The starting design is a 91-residue minibinder set against 30S ribosomal protein S17 from a Thermoproteota archaeon.

Target sequence: MSSAERPKYEVKVIRLERAVRTRKEVKEKVKEMLGSSVVRKFSKDAVDCPVLGKRVSFVECYVCPNFIRRFKGVVHCRGEPISSSEE

Starting binder sequence: GGGESENSPLFKRVKARILKLIEKAEKEGMTFFVKNRLTMKIVDVLPNHPHMADKMLEVLYEDGYLDEVIVEQARNMVKKAVAAMKAAASQ

The binder's second helix lays F32, F33 and N36 around the target's helical M33, while its fourth helix sets V69 against the target's F42, F58 and Y62. Nearby, binder residues D67 and E68 meet a target strand at R70. Nothing here is measured in a lab: structures and outcomes alike are computed. Each mutant is made from the baseline, the best design so far.

Where does F33V stand relative to the starting design in predicted binding? Level with it. Valine hardly reaches the target's M33, where the phenylalanine rests, so this contact from the second helix appears dispensable. The baseline stays.

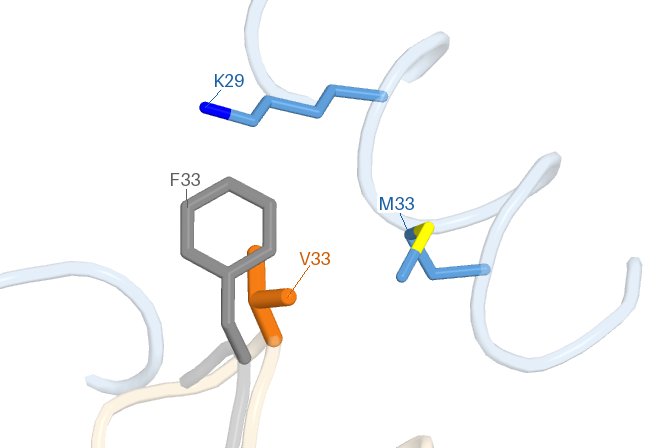
F33V beside target K29 and M33, with the old side chain gray, the new one orange and the target's residues blue. These views use one predicted model apiece and draw its polar contacts as dashes; only those that persist from model to model count as bonds in the text.

Is N36L expected to bind more strongly or more weakly than the baseline? Neither, and it is set aside. Leucine lies against the target's M33 as asparagine does, while binder N76 loses its hydrogen bond to target S37. A greasier side chain alone seems to buy nothing.

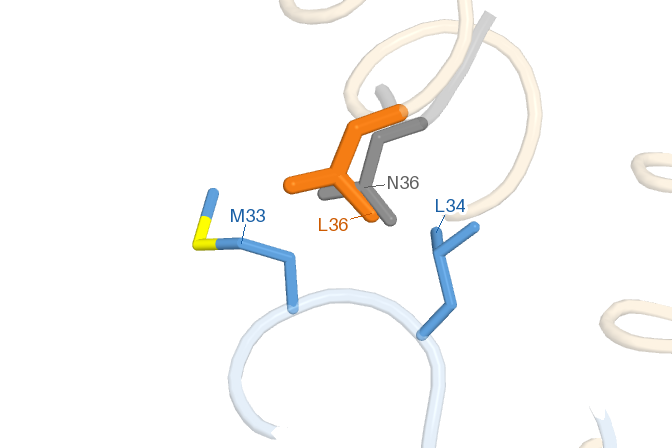
N36L with target M33 and L34.

Would F32Y hurt the binder's modelled grip? No, it should hold steady. Tyrosine keeps the ring's contacts with target K29, M33, Y62 and V63, gives up V30 and L34, and adds a hydrogen bond to K29. The gains and losses may cancel, and the baseline keeps phenylalanine.

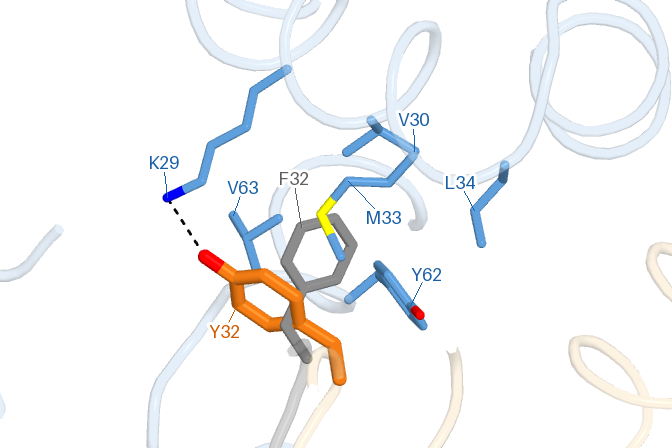
F32Y among target K29, V30, M33, L34, Y62 and V63.

Where do the predictions place D67T? Far behind the baseline. The aspartate, in the loop before the binder's fourth helix, lies against target R70; with threonine, no reliable bound arrangement emerges. Its negative charge may suit the arginine, or a branched side chain may distort the loop.

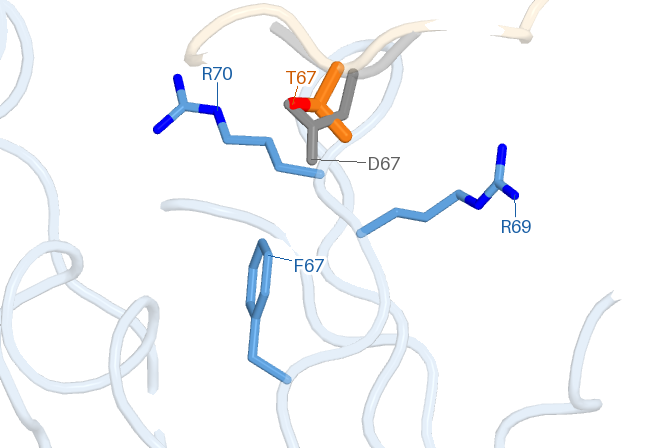
D67T laid onto the earlier design's pose, with target F67, R69 and R70.

Does E26Q make a stronger or weaker binder in the model? Neither, so it is not kept. This first-helix position grazes target S3 before the replacement and S2 afterward, and its charge seems to matter little.

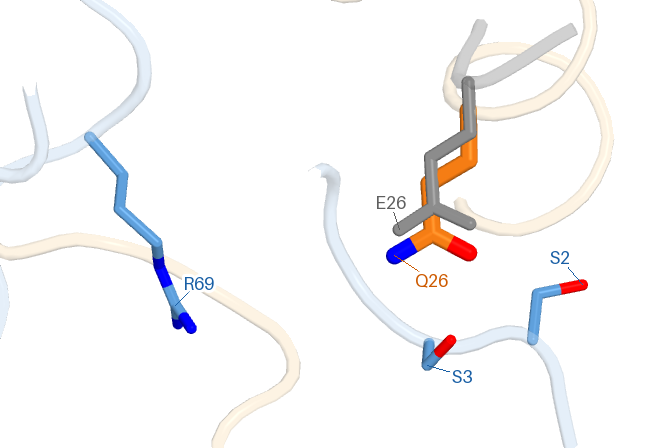
E26Q with target S2, S3 and R69.

Would F33E loosen the predicted hold? No, it stays much the same, and the baseline is unchanged. Like valine, glutamate only brushes target M33. That even a charge can replace the ring suggests a forgiving edge of the interface.

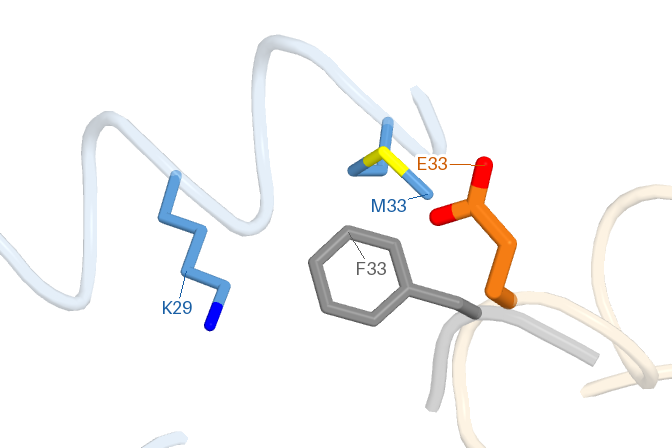
F33E near target K29 and M33.

How does M52L compare with the baseline in computed binding? It draws level and is not carried forward. Neither side chain at this third-helix position makes lasting contact with the target.

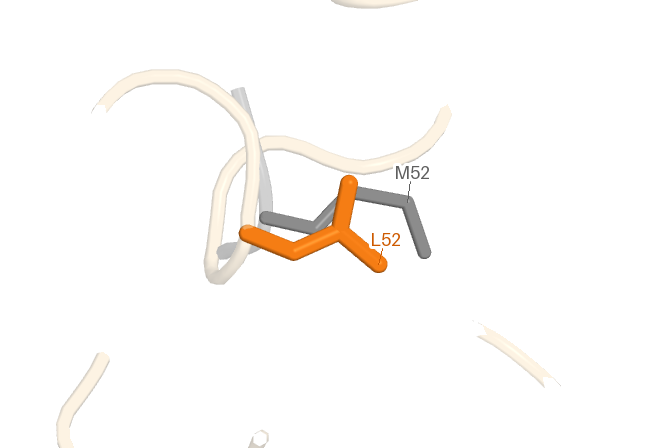
M52L, with no target residue close enough to draw.

Is the Y65G mutant predicted to bind more strongly or more weakly? More strongly, and it becomes the baseline. The loop's tyrosine has no consistent target contact, whereas glycine just reaches target R69. Binder D67 gains packing against target F67 and a hydrogen bond to the backbone of target R70, though binder E68 loses one to target G73. Glycine allows backbone angles that other residues resist, which may let the loop settle against the strand.

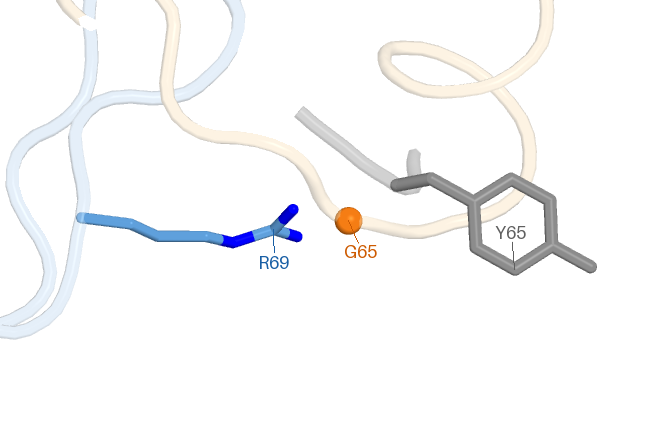
Y65G beside target R69.

Would E68D weaken the modelled grip? No, it should be about the same, and glutamate stays. At the start of the fourth helix, both acids give target R70 a backbone-to-backbone hydrogen bond, packing and a salt bridge, which probably explains the tie. Aspartate adds contacts with target F71, K72 and G73, while binder K35 and D67 lose some packing.

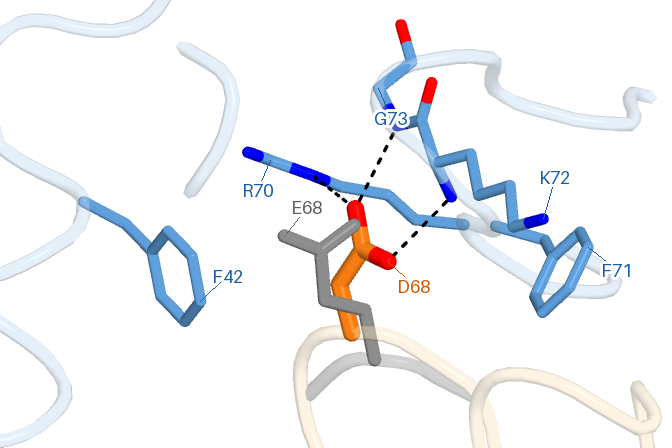
E68D with target F42, R70, F71, K72 and G73.

Where does G65E fall in predicted binding? Behind the baseline, so glycine remains. The light touch on target R69 disappears, as does binder D67's packing against target F67. An acid might seem a natural partner for arginine, but no steady pairing forms. With both glutamate and tyrosine trailing glycine, the loop probably benefits from flexibility or lack of bulk.

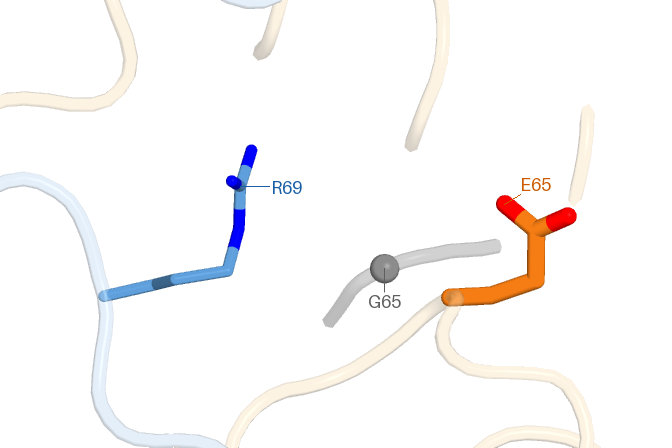
G65E beside target R69.

Should we expect V69K to bind more strongly or more weakly? Far more weakly, by the prediction. Valine nestles against the aromatic rings of target F42, F58 and Y62, and the lysine mutant cannot be placed with confidence. Burying a long, charged side chain in that hydrophobic patch is likely costly.

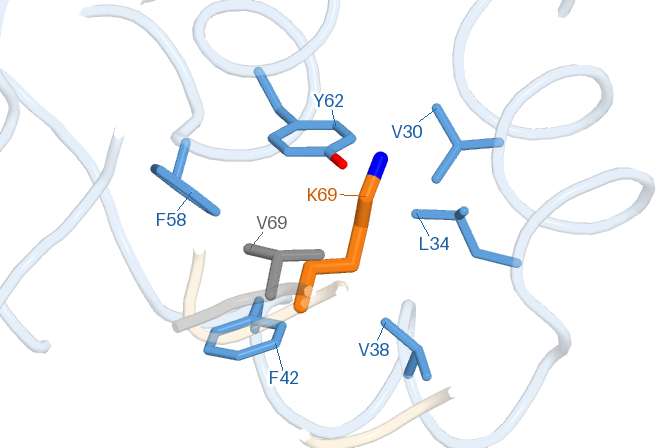
V69K laid onto the earlier design's pose, among target V30, L34, V38, F42, F58 and Y62.

Would L66E hurt the computed grip? Yes, severely, leaving the docking uncertain. This loop leucine only skims target R69, so its target contacts do not explain the loss. It may instead support the binder's own fold in a way glutamate cannot, and it stays.

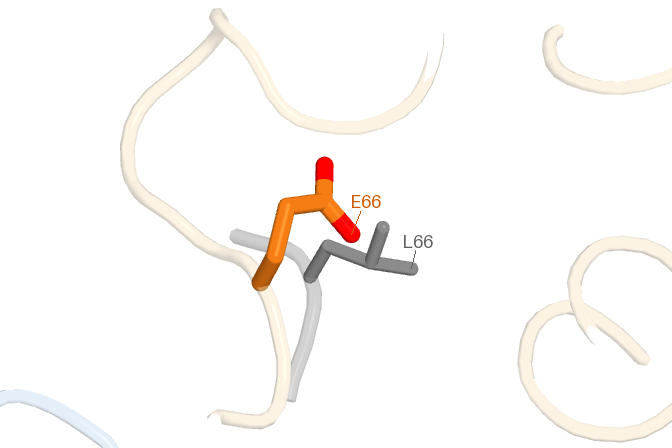
L66E, with no target residue near enough to show.

Where does E26D stand in the predictions? Even with the baseline, which is retained. The glutamate now has no regular target contact, and aspartate merely grazes target S2. A new backbone hydrogen bond from binder L66 to target R69 brings no evident benefit.

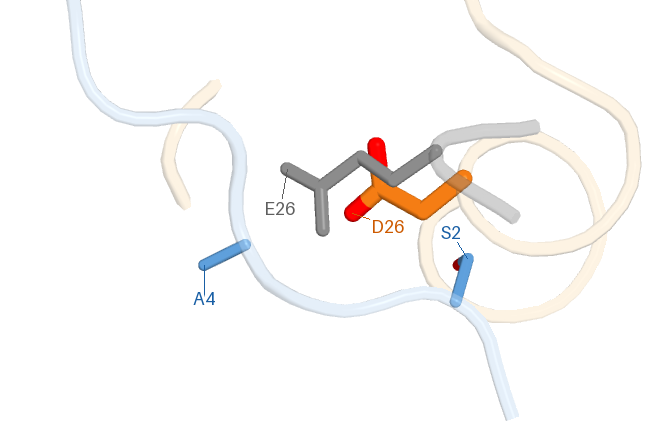
E26D with target S2 and A4.

Is T39I a stronger or weaker binder as modelled? Weaker, and it is dropped. Threonine in the second helix has no steady target partner, while isoleucine edges up to target L34. Binder F32 loses its packing on that leucine, and binder D67 loses its contact with target F67 and its hydrogen bond to target R70. Despite new hydrogen bonds from binder E68 and Q73, the extra bulk may nudge the interface out of register.

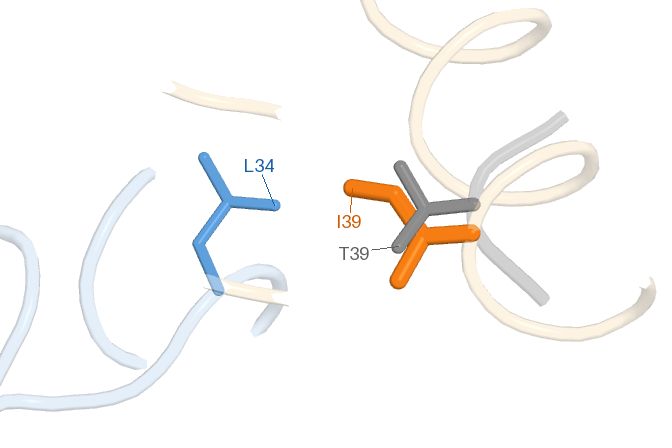
T39I beside target L34.

Would N36Y harm the predicted hold on the target? No, it improves it, and this mutant becomes the baseline, with Y65G retained. Tyrosine rests on target M33 just as asparagine does, so the contact partner alone does not explain the gain. Since leucine made no difference in the starting design, the favorable pairing of an aromatic ring with methionine's sulfur is a plausible reason.

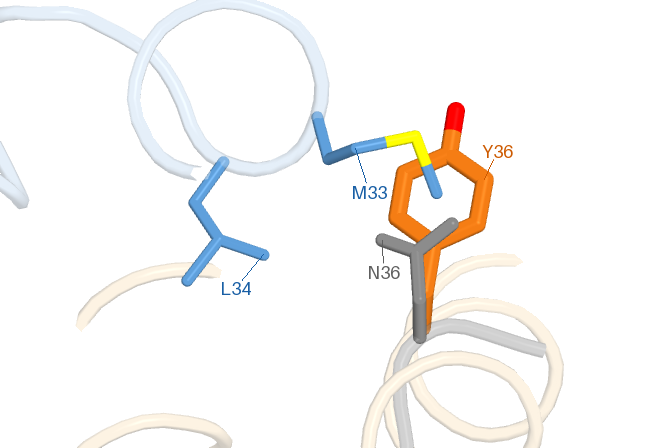
N36Y with target M33 and L34.

Where does G64Y stand against this baseline in predicted binding? Far ahead, and it is kept. At the end of the third helix, glycine faintly touches target M1, whereas tyrosine brushes target R69; binder Q73 also loses its packing on target V38. These small changes do not account for so large a gain. Tyrosine might steady the helix end better than flexible glycine does.

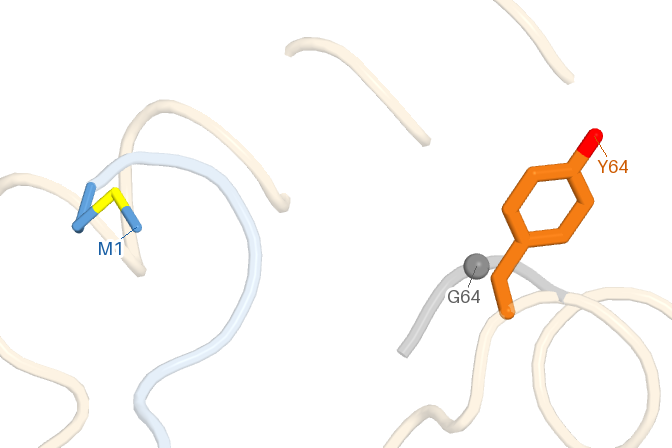
G64Y with target M1.

The best design overall therefore carries N36Y, G64Y and Y65G. Its interface is confidently modelled, and it is predicted to bind far better than the start.

Final binder sequence: GGGESENSPLFKRVKARILKLIEKAEKEGMTFFVKYRLTMKIVDVLPNHPHMADKMLEVLYEDYGLDEVIVEQARNMVKKAVAAMKAAASQ

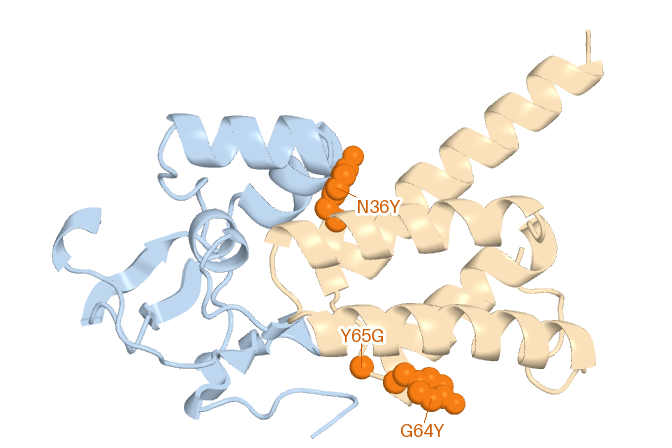
The whole final complex, with the target pale blue, the binder pale orange and the side chains that differ from the start as orange spheres.

The predictions favor a binder that covers the target's hydrophobic helical surface while fitting closely along its arginine-bearing strand. On the helical side, that means aromatic rings at binder positions 32 and 36 around target M33, with phenylalanine or tyrosine at the first and tyrosine at the second, and a compact hydrophobic valine at binder position 69. Along the strand, they favor aspartate at binder position 67 and either acid at 68, facing target R70, preceded by tyrosine at 64, glycine at 65 and leucine at 66.

Binder positions 26, 33 and 52 tolerate the replacements tried. The predictions count most heavily against lysine at 69, glutamate at 66 and threonine at 67, and they also disfavor isoleucine at 39 and tyrosine or glutamate in place of the loop's glycine at 65.